Shaping a nanobody against a putative RNA-directed DNA polymerase

The starting design is a nanobody (VHH) modelled against a putative RNA-directed DNA polymerase from the 50 kb inversion clade of legumes, possibly just one domain of it. Every structure and binding effect described here is computed, not measured.

Target sequence: MSKFDIEKFDGKISFSIWRVQMRVVLIQSRLKKVLDGKSKKPTSMTDDQWDELDEKTLSSIQLCLSNEVLLEVANKETVAALWLKLETLYMT

Starting nanobody: QVQLQESGGGLVQAGGSLRVSCAASGRISSLFVTAWFRQAPGKEREFLAAMFRNGRTHYGDSVRGRFTISRDYAKNSVDLQLDGLRPEDTAVYYCAASLINLLEFPEEYFHYWGQGTQVTVSS

In silico complex, binder last:
């Protein structure tokens, strides 16, 4: 499954619920480590392989965000940076 | 918001060349992908080429080798060089941009569109 089947986060629905759903999908796809950033890159993986994984994961998460939310995180070029910004904006 | 404006279309003889340009204004730092599409009369919009924020490019299968996408940093534009033009290349050429770092280029993934520029290739 190349596209995640979850409700788009639009800044209006519960971020805490959406966040759990997104994390479950990423865990099931073995992508949770990308949320935690490059410090979690396995030593057997090259930087180029990590960057490719990060780019693919970034695209997948962005497809689960509304246009309004995309604009708030537009300058984030890694999954970890995007995720931190979402948490900063919407968690609390 | 982002505004896209195409220019450089026109009438050209078969075998000729044209360069179409896409100028972007507004919050352009938000864009991950700028792409060219075209639409011939009675046909669906067709993906031609994409330029990524990091300078990567991607070409549609039908135009590989004849069309070249590039960024003009002086004009702040994304250009498409159209070489070896044939009458079948007659279409409106559209610039599009996405807020997403796309892996696939269906037209519904693009958030902003220009009005298009007509390219007409005579035999």
């Amino acid at each position: 499954m190349s596209k995640f089947d979850i409700e788009k986060f639009d800044g209006k629905i519960s971020f805490s619920i959406w966040r759990v759903q997104m994390r479950v999908v990423l865990i099931q796809s073995r992508l949770k480590k990308v949320l935690d950033g490059k410090s979690k890159k396995p030593t057997s993986m090259t930087d180029d392989q990590w960057d490719e994984l990060d780019e693919k994961t970034l695209s997948s998460i962005q497809l689960c965000l509304s246009n309004e939310v995309l604009l708030e995180v537009a300058n984030k070029e890694t999954v970890a940076a995007l995720w931190l910004k979402l948490e900063t904006l919407y968690m609390t | 918001q982002v505004q896209l404006q195409e220019s450089g279309g026109g009438l050209v003889q078969a075998g000729g060349s044209l360069r179409v340009s896409c100028a972007a204004s507004g919050r352009i730092s938000s864009l991950f992908v700028t792409a060219w599409f075209r639409q011939a009369p009675g046909k669906e919009r067709e993906f031609l080429a994409a330029m990524f924020r990091n300078g990567r490019t991607h070409y549609g299968d039908s135009v590989r080798g004849r069309f070249t996408i590039s960024r003009d940093y002086a004009k702040n534009s994304v250009d498409l060089q159209l070489d070896g033009l044939r009458p079948e290349d007659t279409a409106v050429y559209y610039c599009a941009a996405s807020l997403i770092n796309l892996l696939e280029f269906p037209e519904e993934y693009f958030h902003y569109w220009g009005q298009g520029t007509q390219v007409t290739v005579s035999s």

Numbering runs sequentially along each chain, not by an antibody scheme. The binder's CDR3 lies along a helical stretch of the target, with Leu99, Ile100, Leu103 and Tyr109 against the surface from target Lys56 to Leu71. Binder Asn101 hydrogen-bonds through its backbone to target Ser59 and Gln62, and binder His111 bonds to target Asn67. From CDR2, Arg53 and Arg56 form salt bridges with target Glu77 and Glu55, respectively. Each design makes one or more swaps in the incumbent, the best design so far, and is compared with it.

1. Binder Tyr112 only grazes target Leu71. How would you characterise the predicted binding outcome of Y112N?

Result: Impaired binding is predicted, and the design has no reliable placement on the target. So faint a contact hardly explains this; the ring may instead support the base of CDR3.

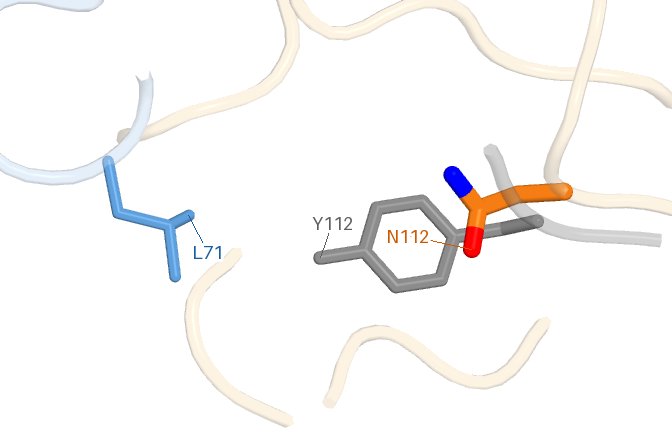
Y112N beside target Leu71, with the old side chain gray, the new one orange and target residues blue. These views use one predicted model apiece and draw its polar contacts as dashes; the text goes by what most predictions agree on, which may be fewer bonds.

2. Binder Arg53 pairs with target Glu77 and hydrogen-bonds to the Ala74 backbone, Arg56 pairs with target Glu55, and Asn101 bonds to target Ser59 and Gln62. Is R53P+R56E+N101R predicted to bind less well than the incumbent?

Result: Yes, weaker binding is predicted, with no dependable pose. Removing the salt-bridging arginines and putting an acid near target Glu55 are plausible causes, but no swap can be blamed individually.

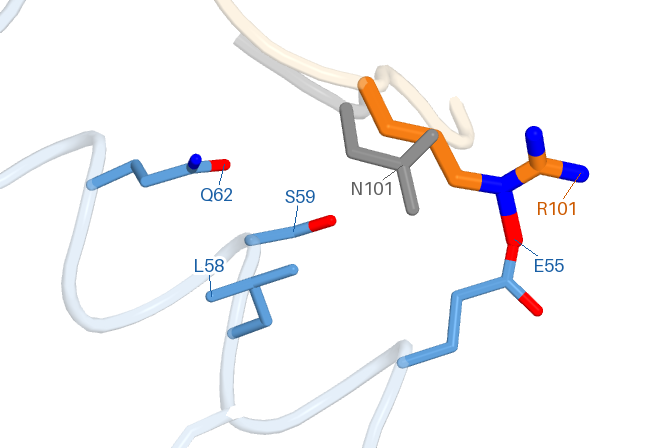
The N101R swap with target Glu55, Leu58, Ser59 and Gln62.

3. What happens to predicted binding with Y112D, which puts an acid where binder Tyr112 brushes target Leu71?

Result: It likely goes down, and the pose is uncertain. Neutral Asn and charged Asp both fare poorly, suggesting that the loss of the ring matters more than the charge.

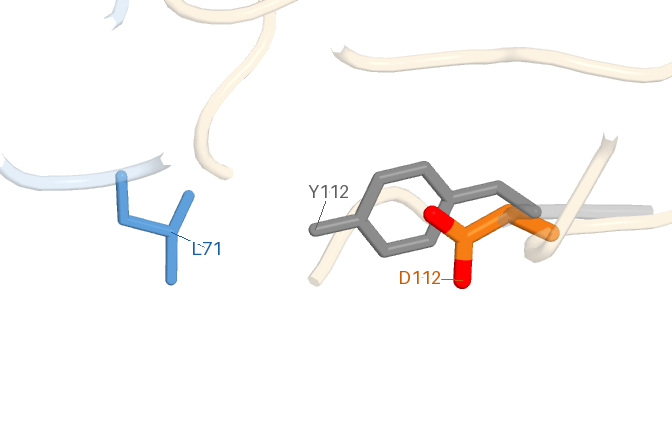
Y112D next to target Leu71.

4. Binder Tyr109 rests against target Leu63. Is Y109V predicted to hurt or help binding?

Result: It hurts in the prediction, leaving no trustworthy pose. Valine is hydrophobic but perhaps too short to reach the leucine.

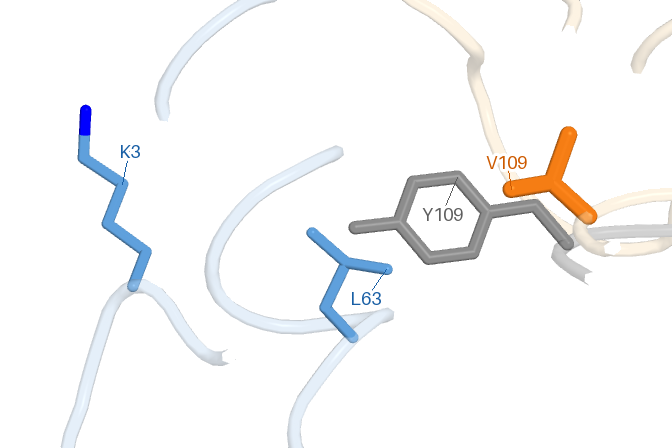
Y109V with target Lys3 and Leu63.

5. Binder Ile100 nestles among target Gln62, Leu63 and Leu70. How would you characterise the modelled outcome of I100K?

Result: Impaired binding is predicted, without a settled pose. Pressing a charge against leucines probably costs hydration that nothing there repays.

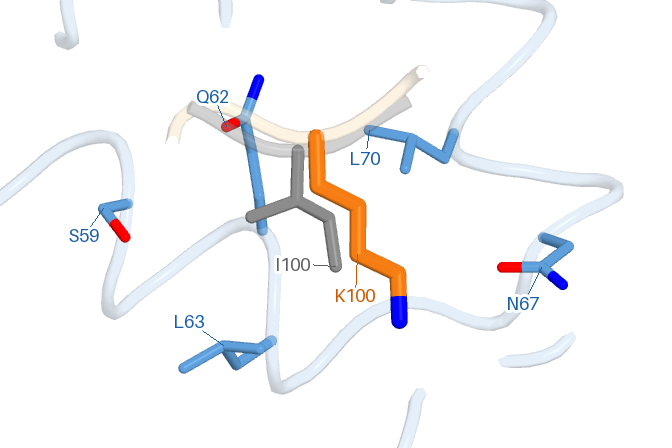
I100K amid target Ser59, Gln62, Leu63, Asn67 and Leu70.

6. Y109M replaces the binder tyrosine lying on target Leu63. Is it expected to bind less well than the incumbent?

Result: No, comparable binding is expected, and the incumbent stays. Met109 keeps the Leu63 contact and adds target Met1; elsewhere, binder Phe32 meets target Ala74 and binder Asn101 bonds to target Glu55. Set beside valine, this suggests that hydrophobic reach matters more than an aromatic ring.

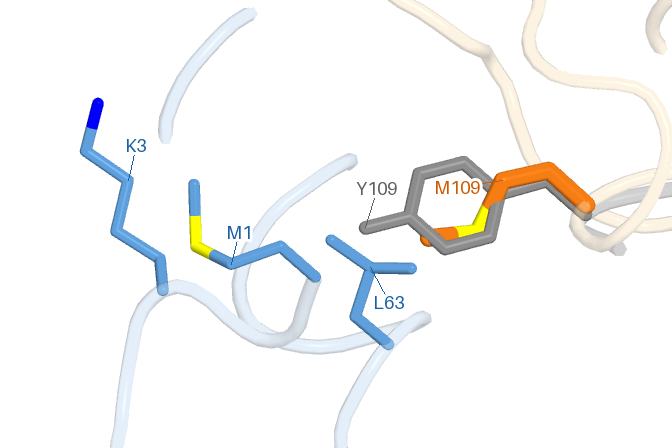
Y109M with target Met1, Lys3 and Leu63.

7. Binder Ser30, in CDR1, skims target Ala74. What happens to predicted binding with S30V?

Result: It likely goes up sharply, and this design becomes the incumbent. Val30 sits against target Leu71 and Ala74, and binder Phe32 also settles onto Ala74. A small hydrophobic side chain probably covers this nonpolar patch better than a hydroxyl can.

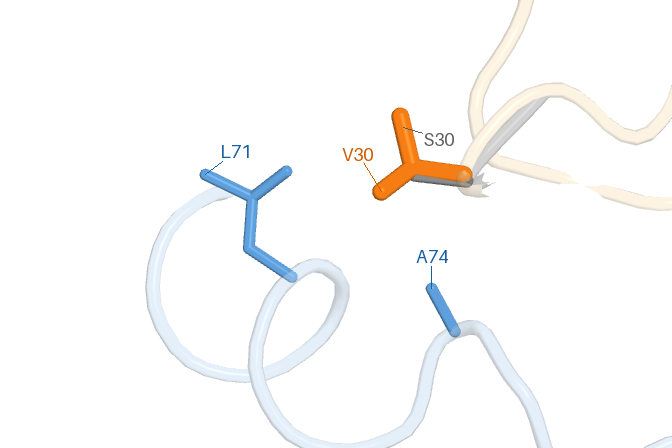
S30V facing target Leu71 and Ala74.

8. Binder Leu99 leans on target Leu70 and Leu71. Is L99D expected to hurt or help binding?

Result: It hurts badly in the prediction, and no reliable pose emerges. Aspartate presumably trades contact between leucines for a carboxylate cut off from water.

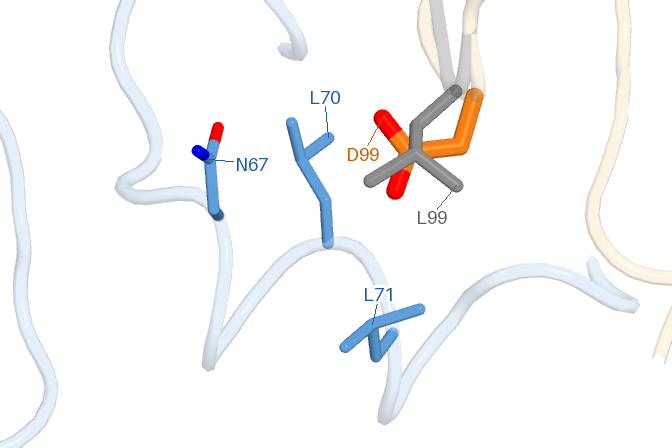
L99D overlaid on the earlier design's pose, with target Asn67, Leu70 and Leu71.

9. Binder Ser29 and Asn54 lightly touch target Ala74 and Glu55, respectively, while Tyr109 covers target Leu63. How would you characterise the computed outcome of S29G+N54D+Y109E?

Result: Severely impaired binding is predicted, with the placement in doubt. Acids beside target Glu55 and Leu63 both look unfavorable, and glycine may loosen CDR1, but these effects cannot be separated.

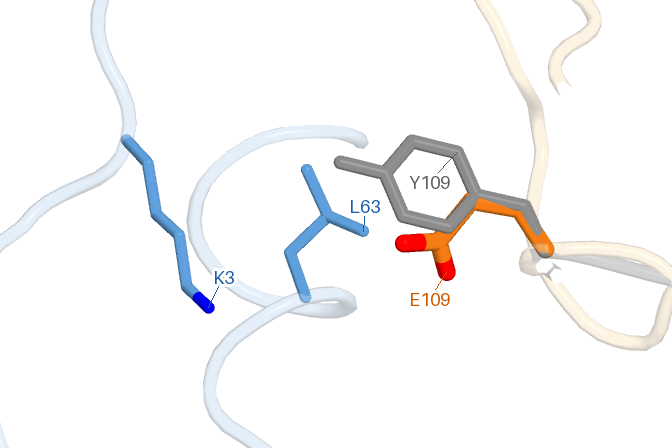
The Y109E swap with target Lys3 and Leu63.

10. L99Q puts a neutral amide where binder Leu99 meets target Leu70 and Leu71. Is weaker binding than the incumbent's predicted?

Result: Yes, much weaker binding is predicted, again without a credible pose. Since both Gln and Asp fare badly, the site seems to reject polarity even without a charge.

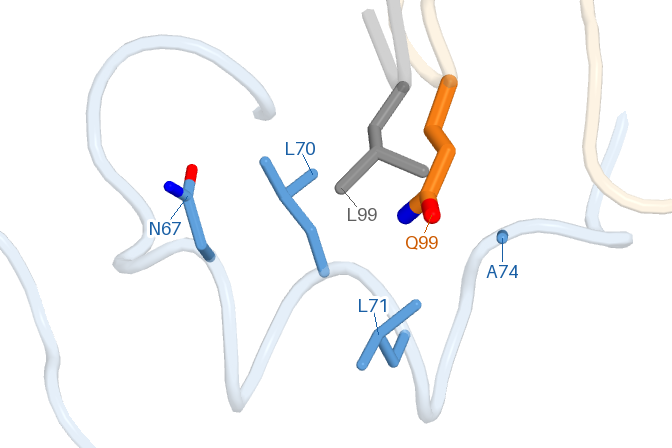
L99Q with target Asn67, Leu70, Leu71 and Ala74.

11. Binder Phe32 lies against target Ala74, Phe52 makes no lasting contact, and Asn54 grazes target Glu55. What happens to predicted binding with F32W+F52H+N54R?

Result: It likely goes up, and all three swaps enter the incumbent. Trp32 spreads over target Leu58, Lys76 and Glu77 and hydrogen-bonds to the Ala74 backbone. Arg54 forms a salt bridge with target Glu77, His52 brushes target Glu55, and binder Leu103 now reaches Glu55 too. The larger ring and added positive charge both plausibly contribute, though the credit belongs to the set.

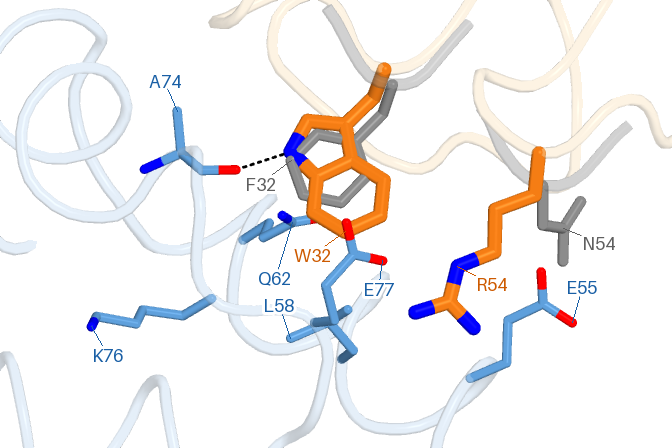
F32W and N54R with target Glu55, Leu58, Gln62, Ala74, Lys76 and Glu77.

12. Binder Ile28 has no persistent contact with the target. Is I28T predicted to hurt or help binding?

Result: Neither; predicted binding is about the same, and the swap is not kept. Thr28 also stays clear of the target, which probably explains the indifference.

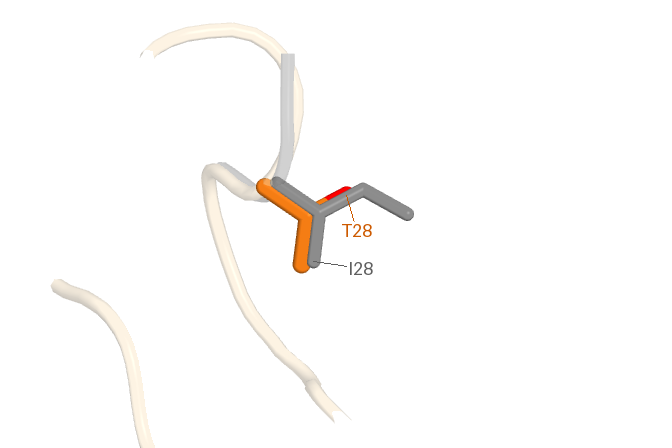
I28T, with no target residue close enough to draw.

13. Binder Trp32 touches target Leu58, Lys76 and Glu77 and bonds to the Ala74 backbone. How would you characterise the modelled outcome of W32L?

Result: Greatly impaired binding is predicted. Leu32 touches only target Asn75, and binder Arg53 loses its own bond to Ala74 while gaining contact with Asn75. Leucine lacks the indole's breadth and NH donor, so hydrophobicity alone seems insufficient here.

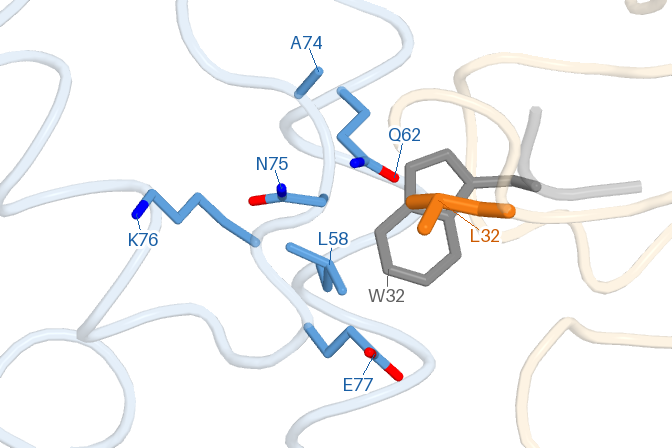
W32L with target Leu58, Gln62, Ala74, Asn75, Lys76 and Glu77.

14. Binder Leu103 lies across target Glu55, Lys56 and Ser59. Is L103S expected to bind less well than the incumbent?

Result: Yes, far weaker binding is expected. Ser103 retains only a glancing contact with Ser59. Although these target residues are polar, their carbon portions probably offer leucine a surface that serine is too small to cover.

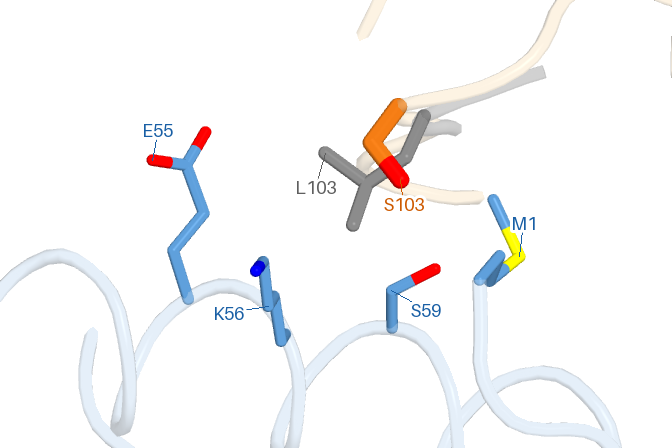
L103S with target Met1, Glu55, Lys56 and Ser59.

15. Binder Ile100 sits among target Gln62, Leu63 and Leu70. What happens to predicted binding with I100M?

Result: It likely goes down. Met100 touches the same residues, while binder Trp32 loses contact with target Lys76. These contacts explain little; compact, branched isoleucine may simply fit better than flexible methionine or lysine.

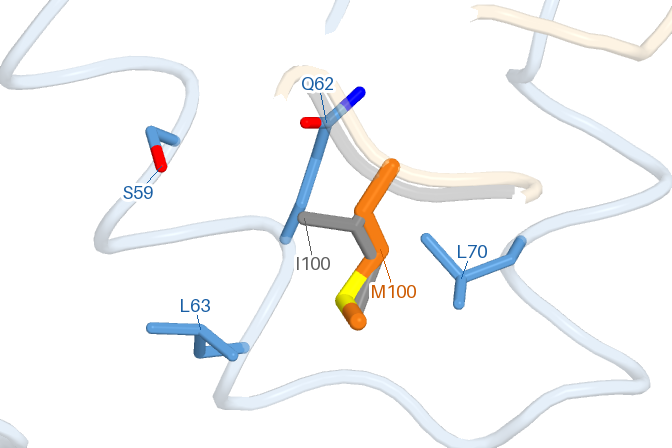
I100M with target Ser59, Gln62, Leu63 and Leu70.

16. Binder Val33 makes no sustained contact with the target. Is V33I predicted to hurt or help binding?

Result: It helps in the prediction, and this design becomes the incumbent. Ile33 makes no sustained contact either, and binder Trp32 lets go of target Lys76, so the contacts do not explain the gain. The extra carbon may steady the binder's loops from within.

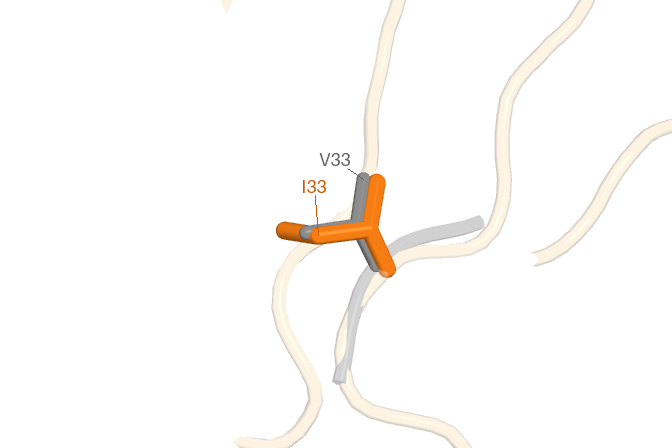
V33I, with no target residue near enough to show.

17. L103Q replaces the binder leucine spanning target Glu55, Lys56 and Ser59. How would you characterise its computed outcome?

Result: Impaired binding is predicted. Gln103 only skims Glu55 and Ser59, though binder Asn101 gains contact with Glu55. As with serine, a polar side chain appears to cover this surface less well than leucine.

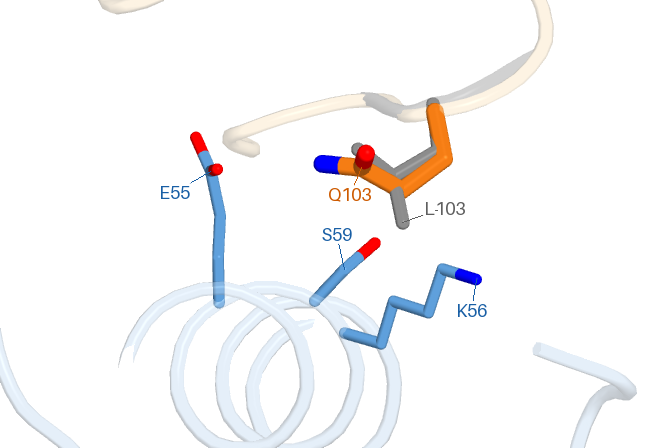
L103Q with target Glu55, Lys56 and Ser59.

18. Binder Leu99 contacts target Asn67, Leu70 and Leu71, Leu102 grazes target Ser59, and Tyr109 rests on target Leu63. Is L99Y+L102I+Y109R predicted to bind less well than the incumbent?

Result: Yes, much weaker binding is predicted, with no convincing pose. Tyrosine may crowd the site at 99 and arginine may suit target Leu63 poorly, but no swap is tested separately.

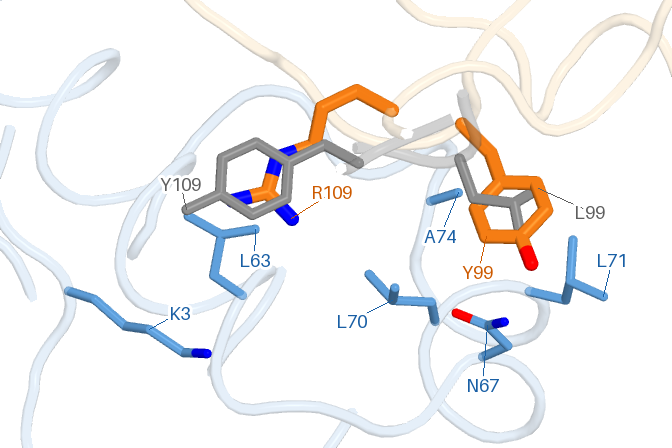
L99Y and Y109R with target Lys3, Leu63, Asn67, Leu70, Leu71 and Ala74.

The best overall is design 16, carrying S30V+F32W+V33I+F52H+N54R. It is predicted to bind far better than the start, with a confidently modelled interface that also includes a hydrogen bond from binder Arg27 to the backbone of target Leu71.

Final nanobody: QVQLQESGGGLVQAGGSLRVSCAASGRISVLWITAWFRQAPGKEREFLAAMHRRGRTHYGDSVRGRFTISRDYAKNSVDLQLDGLRPEDTAVYYCAASLINLLEFPEEYFHYWGQGTQVTVSS

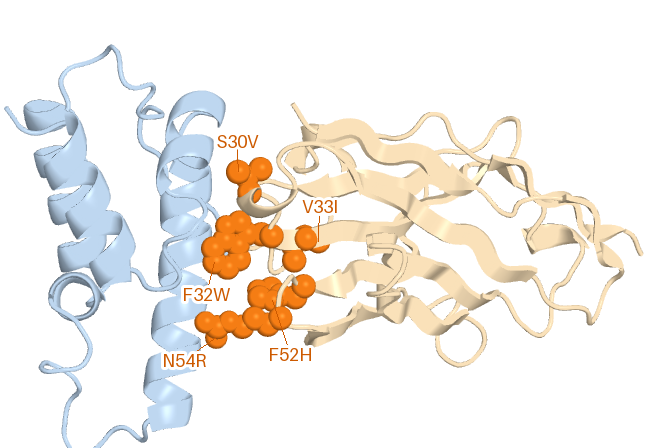
The whole final complex, with the target pale blue, the binder pale orange and side chains that differ from the start as orange spheres.

Against this target, the predictions favor hydrophobic cover for its helical leucines: binder Leu99 on Leu70 and Leu71, Ile100 on Leu63 and Leu70, and a long side chain, Tyr or Met, at 109 on Leu63. They also favor leucine at binder position 103, valine at 30 against target Leu71 and Ala74, and tryptophan at 32, reaching target Leu58 and bonding to the Ala74 backbone. Binder Ile33 and Tyr112 are preferred despite little or no direct contact.

The best model meets target Glu55 and Glu77 with binder arginines at 53, 54 and 56 and keeps the hydrogen bonds of binder Asn101 and His111, though none of these is tested alone. The predictions argue against polar or charged side chains at binder positions 99, 100 and 103, small polar ones at 112, and even the hydrophobic substitutes Leu at 32, Met at 100 and Val at 109.